Designing a minibinder against a bacterial DUF4440 protein

How does a small helical protein grip a surface where oily side chains sit among charged ones? This site on a bacterial DUF4440 domain-containing protein mixes alanines, valines and a phenylalanine with acidic, basic and other polar groups. A binder has to cover nonpolar surface without leaving polar groups cut off from water and short of partners. All structures and outcomes here are computed predictions, and none comes from an assay.

The target sequence is: MHNQEIKQLIEAADDAINKEDFEGLMEFYSADAVLVVRPGVIAKGKAQIRTAFAAIAEFVNHNLTVKQGNMCILEAGDTAMVLSRTLLDVGQKTDADHHSIERKATYVFKRDSDNRWRCIIDNSYGAELLDAAEQEI

The starting binder, 74 residues long, is: SESEIEEIEKQFIGRIRELRRFKEDIMKKARKSSDDDDSSDEAKKYEEVLEFLDEKFDSRLKPMLEALDEVESQ

Backbone model:
């Protein structure tokens, strides 16, 4: 049963994001992981992913927090797919510009060569990528 | 190389910092306009500028990722 392990990994990644420990955060990802930064904007590998997080943090003036709501974890062999309600708070809570975003994220994990689970696909937009791909859908 | 990656990252973060500061200035003006005026026309104009700035963030990120990808492929 790896559901608790995968959930704990995601919670640790959220904690690293919220502390802006982006160097430490890279242990969550496999070496060849991809991150959907926005629809149509993909970061590939740890260097690009770390830089994307740093850019996002800078753009929101270091006022982003992330946590997860309900999760559904589907495990098959050395692979797991996670559907999760990702909850994003942008801006300080006392600020007039504070707002909250919910996304139905998809994560894919694989068991790495050192026998640890690592994220290989981080897609916080989930199926919304279909909408960005074409207006004729 | 790693030093090339760090230089690309440093230049990019600097440009994002400039964009963020401009966005903050626009947001401050939008808040001040809303407080002084019941009209939504000026507030709507500021929201259009803020949306444009978010698009500028995306358009700067894509070339940076491509530059990093080029360096990593060498």
């Amino acid at each position: 049963m790896h559901n608790q392990e995968i959930k704990q990994l995601i919670e640790a990644a959220d904690d690293a994001i919220n502390k802006e420990d982006f160097e430490g955060l890279m242990e969550f990802y496999s070496a060849d992981a991809v991150l959907v930064v926005r629809p149509g904007v993909i970061a590939k590998g740890k260097a690009q992913i770390r830089t994307a997080f740093a850019a996002i943090a800078e753009f929101v003036n270091h006022n982003l927090t992330v946590k997860q709501g309900n999760m559904c974890i589907l495990e098959a062999g050395d692979t797991a797919m996670v559907l999760s309600r990702t909850l994003l708070d942008v801006g300080q809570k006392t600020d007039a510009d504070h707002h909250s975003i919910e996304r139905k994220a998809t994560y894919v994990f694989k068991r790495d060569s050192d026998n640890r689970w690592r994220c290989i696909i981080d897609n916080s937009y989930g199926a919304e990528l279909l909408d960005a791909a074409e207006q004729e859908i | 190389s790693e030093s090339e990656i760090e230089e690309i990252e440093k230049q990019f973060i600097g440009r994002i910092r400039e964009l963020r500061r401009f966005k903050e200035d626009i947001m401050k003006k939008a808040r001040k306009s809303s407080d002084d005026d019941d009209s939504s026309d000026e507030a709507k104009k500021y929201e259009e500028v803020l949306e444009f700035l978010d698009e500028k963030f995306d358009s700067r990120l894509k070339p940076m990722l491509e530059a990093l990808d080029e360096v990593e492929s060498q």

The binder meets the target with two helices. Each mutant is made from the working design, meaning the best so far, and compared with it. Residues belong to the binder unless identified as the target's.

How do glutamine in place of Glu9 and valine in place of Ile13 alter the way the binder recognises the target? Predicted recognition worsens. In the first helix, Glu9 forms a salt bridge with target Arg50 and a hydrogen bond to target Thr51, while Ile13 covers target Ala54 and Ala55. The mutant cannot be placed reliably, and either the lost charge or the smaller side chain could be responsible.

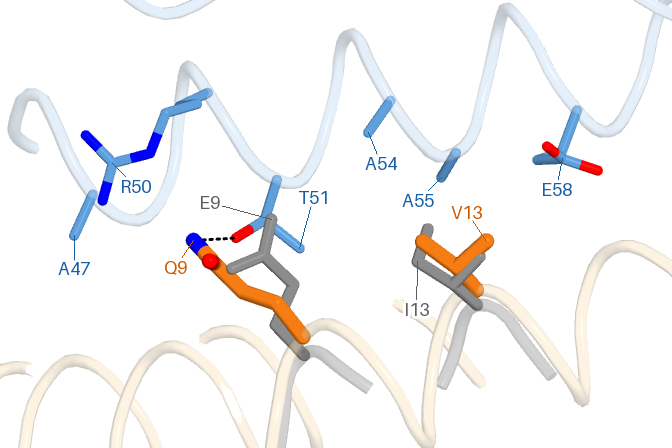
Glutamine replacing Glu9 and valine replacing Ile13 near target Arg50, Thr51, Ala54 and Ala55, with old side chains gray, new ones orange and target residues blue. Throughout, dashed lines are the polar contacts of just the one model drawn; the text follows the consensus of the predictions, so the two can differ.

Is the mutant with tyrosine in place of Lys23 going to bind worse? Yes, worse, by prediction. Lys23 lies against target Phe59. An aromatic neighbour might seem to suit that ring, but no dependable binding arrangement emerges, perhaps because tyrosine is too bulky where flexible lysine fits.

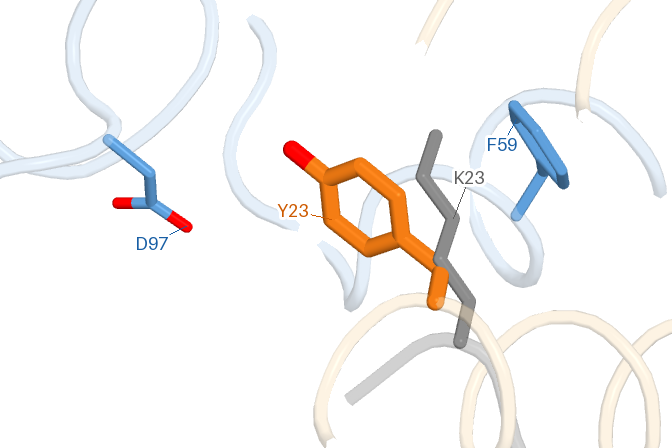
Tyrosine replacing Lys23, with target Phe59 and Asp97.

Would glycine in place of Arg20 be a step backward? No, a predicted step forward, and Gly20 enters the working design. Arginine makes a salt bridge and a hydrogen bond with target Glu58 and touches target Phe59 and Asn61. Glycine trades these for a hydrogen bond between its backbone and target Asn61, while Asp54 on the second helix reaches target Phe59. Removing a long side chain may let the helices settle more comfortably, although Phe12 and Ile16 give up some packing.

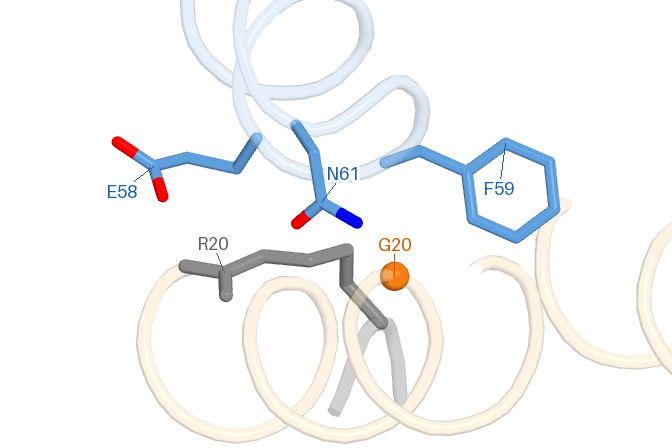
Glycine replacing Arg20, with target Glu58, Phe59 and Asn61.

What do arginine in place of Glu6 and phenylalanine in place of Asp58 do to recognition? It is predicted to improve, and both edits stay. Neither residue at position 6 makes a lasting contact here. On the second helix, Asp58 pairs with target Arg38, whereas Phe58 spreads over Val37, Arg38 and Val41 on the target's strands, and Glu55 takes over the salt bridge. Covering nonpolar surface while keeping a charge pair plausibly helps, though the edits are not tested apart.

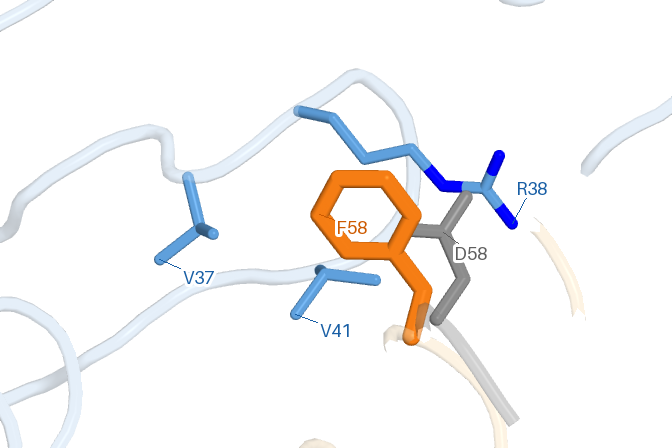
Phenylalanine replacing Asp58, with target Val37, Arg38 and Val41.

Will asparagine in place of Leu65 make binding worse? No, computed binding is better, and Asn65 is kept. Leucine rests against target Ala43, Gln48 and Thr51. Asparagine retains the packing and backbone hydrogen bond with target Gln48 and adds a hydrogen bond to the backbone of target Ile42. Its amide probably satisfies a polar group on the strand that leucine cannot.

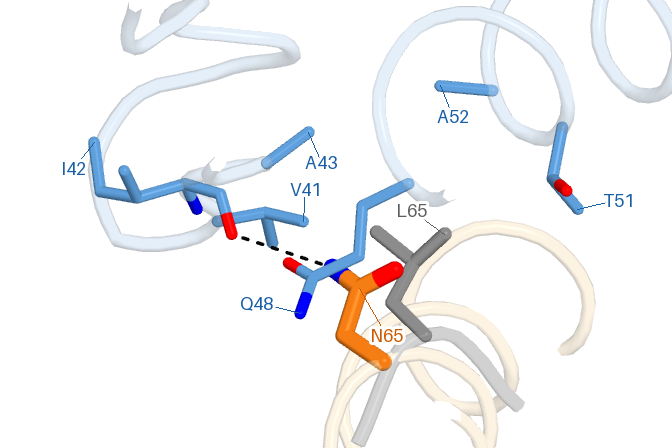
Asparagine replacing Leu65, with target Ile42, Ala43, Gln48 and Thr51.

Would arginine in place of Ile13, with aspartate in place of Glu24, set the binder back? Yes, predicted binding worsens greatly. Ile13 sits against target Ala54, Ala55 and Glu58, while Glu24 only grazes target Asn61. The mutant finds no trustworthy placement. A charge over the alanines is a likely difficulty, but the aspartate may contribute.

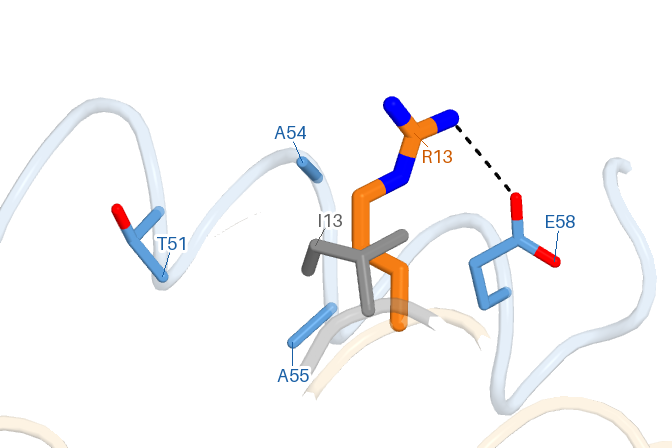
Arginine replacing Ile13, with target Thr51, Ala54, Ala55 and Glu58.

How does recognition change with asparagine in place of Arg17 and serine in place of Asp69? It worsens in the model. Arg17 lies along target Glu58 and forms a salt bridge with it, whereas asparagine offers only a hydrogen bond. Serine loses the hydrogen bond that Asp69 makes to target Gln48. Either loss could matter.

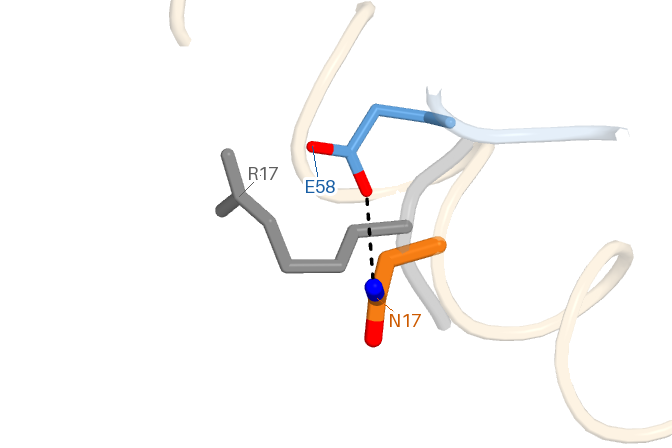
Asparagine replacing Arg17, with target Glu58.

Is binding going to suffer with isoleucine in place of Arg6 and tyrosine in place of Phe57? Yes, it is predicted to be far worse. Arg6 by now has a salt bridge to target Glu23, and Phe57 nestles against target Ala55, Ile56 and Phe59. With no reliable structure for the mutant, the missing charge pair and a hydroxyl forced into an oily patch are both possible causes.

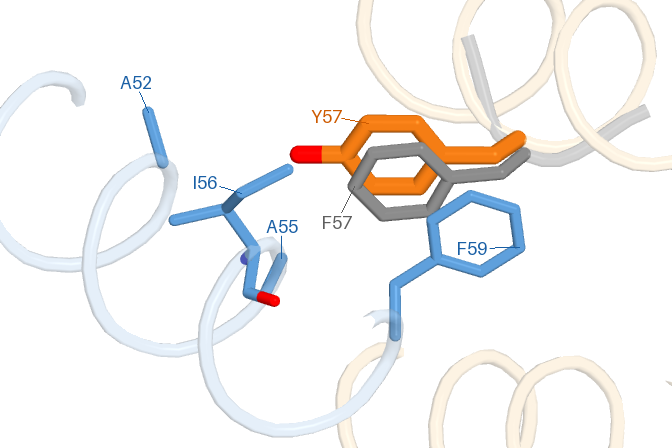
Tyrosine replacing Phe57, with target Ala52, Ala55, Ile56 and Phe59.

Would histidine in place of Arg17, together with serine in place of Asp69, be a step backward? Yes, a large one in predicted binding. Histidine touches and hydrogen-bonds to target Glu58 without arginine's salt bridge, and serine scarcely reaches target Gln48. Both replacements of Arg17 suggest that its charge matters, but both come with Ser69. The contacts do not explain why this mutant falls further.

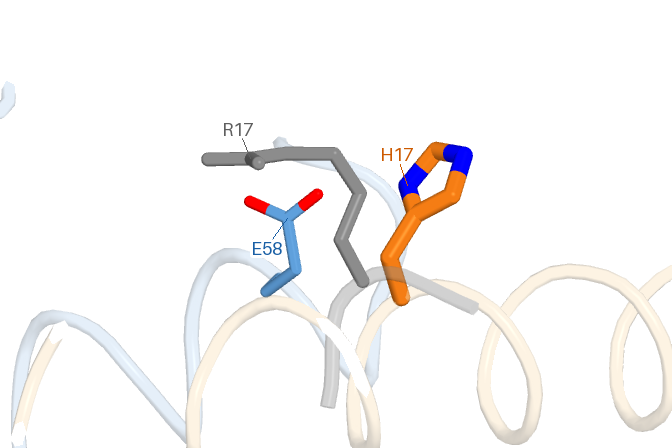
Histidine replacing Arg17, with target Glu58.

How do leucine in place of Ile13 and isoleucine in place of Leu68 affect recognition? Modelled recognition improves, and both join the working design. Leu13 keeps target Ala54 and Ala55 covered but leaves target Glu58. Ile68 keeps the contact with target Gln48 and adds target Ala47. Both edits change only the branching, so the gain probably reflects a better fit at one or both positions.

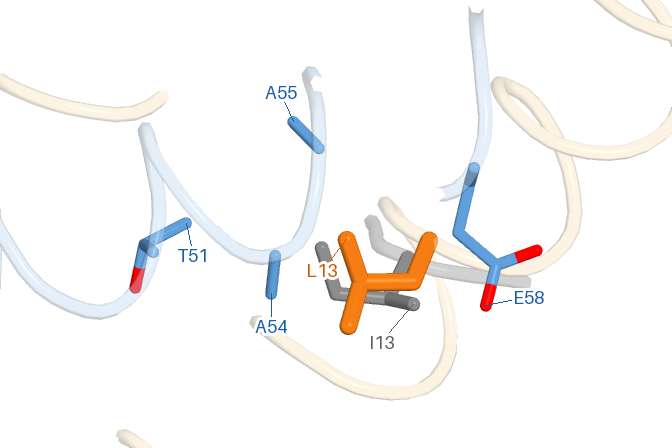
Leucine replacing Ile13, with target Thr51, Ala54, Ala55 and Glu58.

Does a mutant with serine in place of Arg6 and arginine in place of Leu19 bind worse? Yes, much worse, according to the prediction. Serine loses arginine's salt bridge to target Glu23 and its packing against target Arg50. Arg19 hardly meets target Phe59, which leucine covers, and Phe12 also loses its hold. The damage may come from either edit or both.

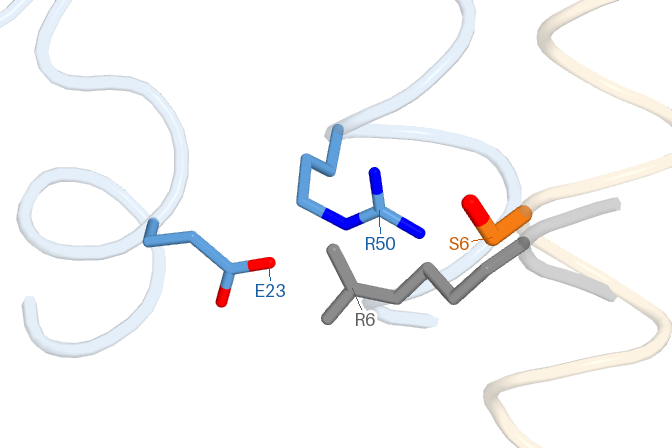
Serine replacing Arg6, with target Glu23 and Arg50.

Would the binder lose ground with glutamine in place of Met27 and glycine in place of Leu53? Yes, computed binding worsens sharply. Met27 only brushes target Asp97 and glutamine makes no lasting contact, while position 53 stays at the fringe of target Phe59. These direct contacts explain little. Phe12 comes away from target Thr51 and Ala55, so the edits may disturb the binder's own helical packing.

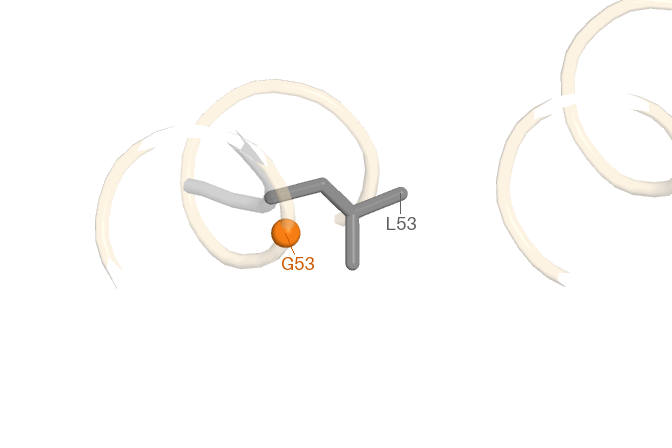
Glycine replacing Leu53, with no target residue near enough to draw.

How does valine in place of Glu55 alter recognition? It is expected to worsen. Glu55 supplies the salt bridge to target Arg38, and valine has no steady partner. That charge pair appears useful, although Phe12 loses its packing here too.

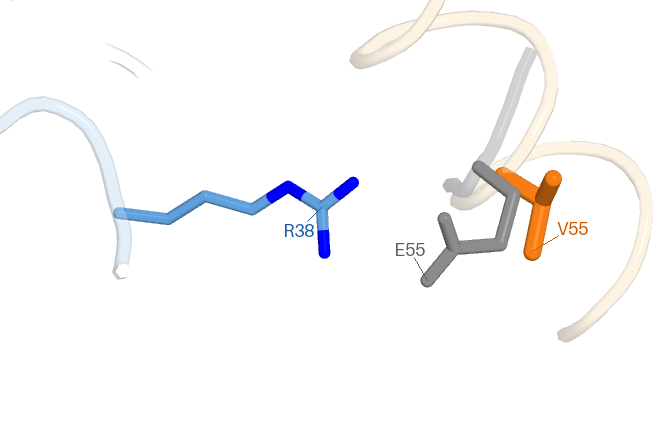
Valine replacing Glu55, with target Arg38.

Is the mutant with phenylalanine in place of Leu13 and arginine in place of Glu24 going to bind worse? No, about equally in the prediction, so the working design is unchanged. The ring keeps leucine's contacts with target Ala54 and Ala55 and extends to target Thr51 and Glu58, but Glu9 and Phe12 lose their packing against that threonine. Position 24 exchanges a hydrogen bond to target Asn61 for contact with target Asp97. Gains and losses may cancel.

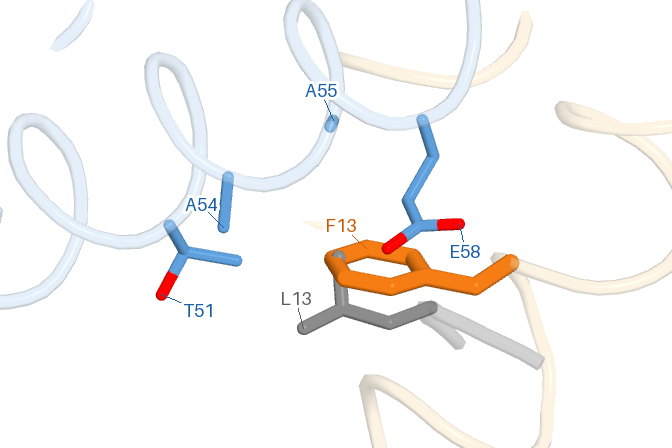
Phenylalanine replacing Leu13, with target Thr51, Ala54, Ala55 and Glu58.

Would methionine in place of both Leu19 and Phe57 be a step backward? Yes, modelled binding worsens. Met19 touches target Phe59 as leucine does. Met57 also reaches that ring but loses phenylalanine's contacts with target Ala55 and Ile56. This suggests that the patch needs a broad side chain, though Met19 may share the blame.

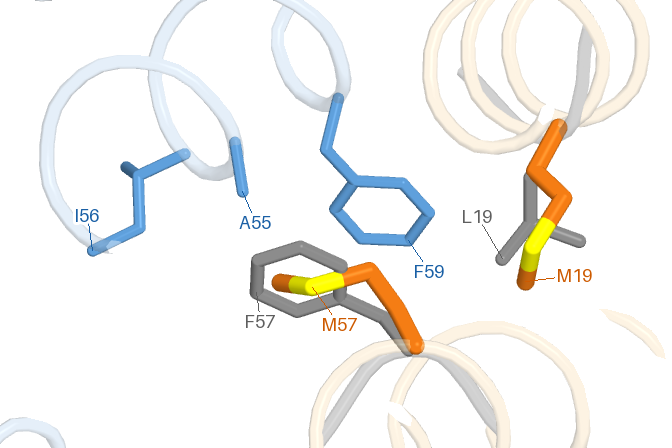
Methionines replacing Phe57 and Leu19, with target Ala55, Ile56 and Phe59.

What happens to recognition with glutamate in place of Leu13? It is predicted to worsen severely. Leucine's packing against target Ala54 and Ala55 disappears, the binder shifts, and Phe12 and Arg17 lose packing as well. The alanines offer a carboxylate nothing in exchange for its water, and nearby target Glu58 probably repels it. This lone edit is the clearest evidence that position 13 favors a nonpolar side chain.

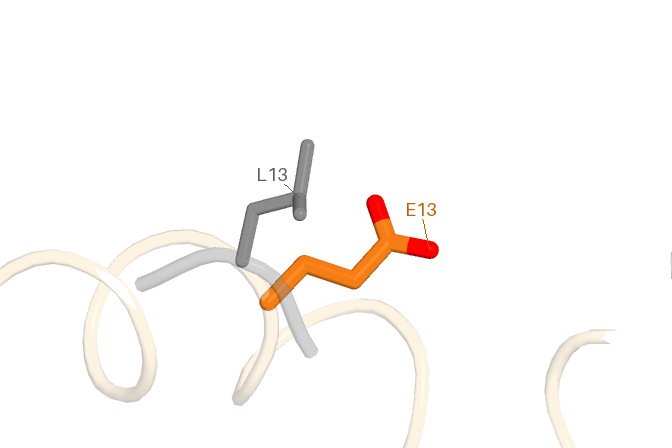
Glutamate replacing Leu13, with the old binder laid onto the new pose and no target residue near enough to draw.

Will the binder hold less well with alanine in place of Ile16? Yes, predicted binding is weaker. Isoleucine spans target Ala55, Glu58 and Phe59, whereas alanine reaches only the first of these. Alanine suits a helix, but its methyl group seems too small to fill this space.

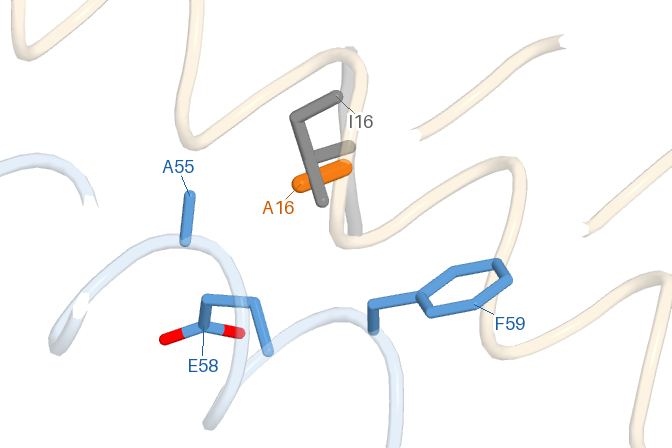
Alanine replacing Ile16, with target Ala55, Glu58 and Phe59.

Would leucine in place of Phe12 and alanine in place of Met64 be a setback? Yes, a large predicted one. Phe12 and Met64 meet target Thr51 from different helices, and Phe12 also covers target Ala55. The mutant has no convincing bound structure. Shrinking both side chains may hollow out the interface, though their separate costs are unknown.

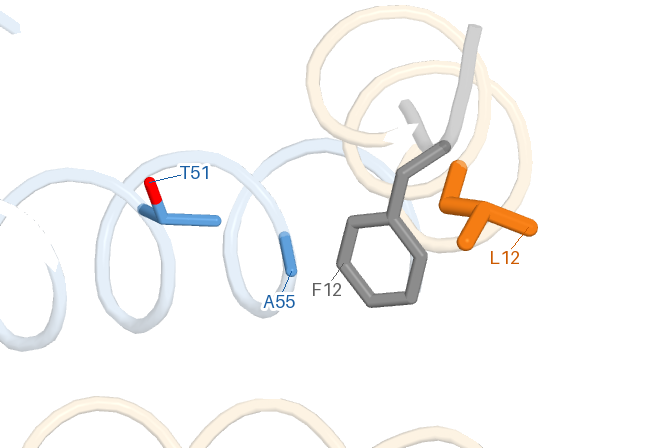
Leucine replacing Phe12 near target Thr51 and Ala55, with the mutant laid onto the earlier design's pose.

How do histidine in place of Arg31 and methionine in place of Asp54 change recognition? Computed recognition worsens. Arg31 forms salt bridges with Asp95 and Asp97 in a target loop, while the shorter, mostly neutral histidine rests against target Ala96. Position 54 touches target Phe59 either way, so the lost charge pairing is the likelier cause, though it is not isolated.

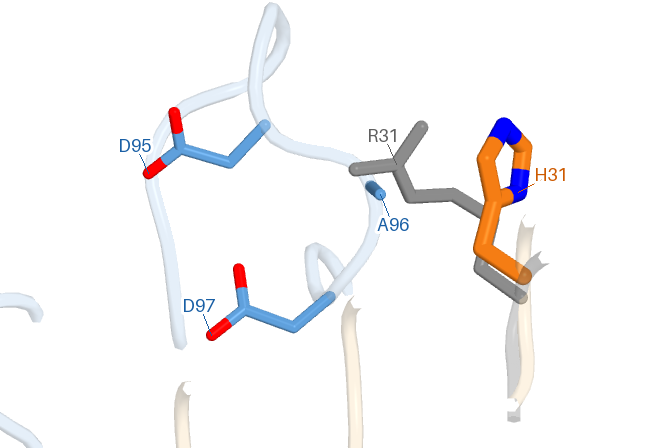
Histidine replacing Arg31, with target Asp95, Ala96 and Asp97.

Which design comes out best overall? It is the working design carrying Arg6, Leu13, Gly20, Phe58, Asn65 and Ile68, which is predicted to be a far better binder than the starting design.

Its sequence is: SESEIREIEKQFLGRIRELGRFKEDIMKKARKSSDDDDSSDEAKKYEEVLEFLDEKFFSRLKPMNEAIDEVESQ

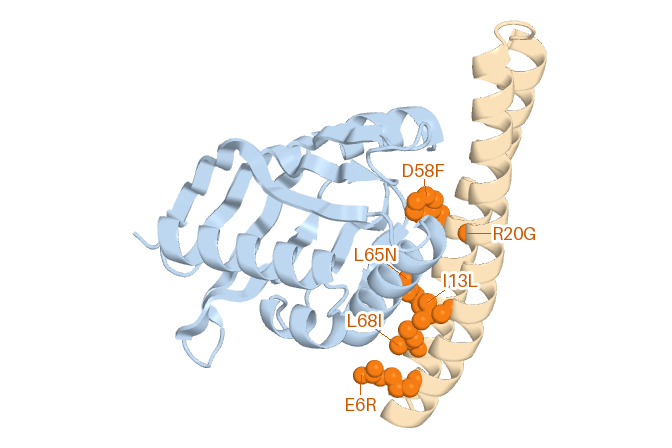
The whole final complex, with the target pale blue, the binder pale orange and side chains that differ from the start as orange spheres.

What does this target want from a binder? The predictions favor a nonpolar face over the target helix running through Thr51, Ala54, Ala55, Ile56 and Phe59. The binder supplies it with Phe12, Leu13, Ile16, Leu19, Phe57 and Met64, flanked by a flexible Lys23. Single edits support an uncharged, oily residue at position 13 and bulk at position 16, while the case for the other nonpolar residues rests on paired edits. Phe58 and Leu61 extend this face onto the target's strands.

Around that face, the predictions favor matched polar partners: Arg6 with target Glu23, Glu9 with target Arg50, Arg17 with target Glu58, Arg31 with target Asp95 and Asp97, and Glu55 with target Arg38. Only the last is tested by a single edit. They also favor glycine at position 20, beside target Asn61, and asparagine at position 65, where it reaches the target's backbone. They disfavor charge over the target's alanines, smaller side chains in the nonpolar face, and salt bridges removed with nothing gained in return. Less certainly, they argue against replacing Phe57 with tyrosine or methionine, and against disturbing Met27 and Leu53 together, even though those two hardly meet the target.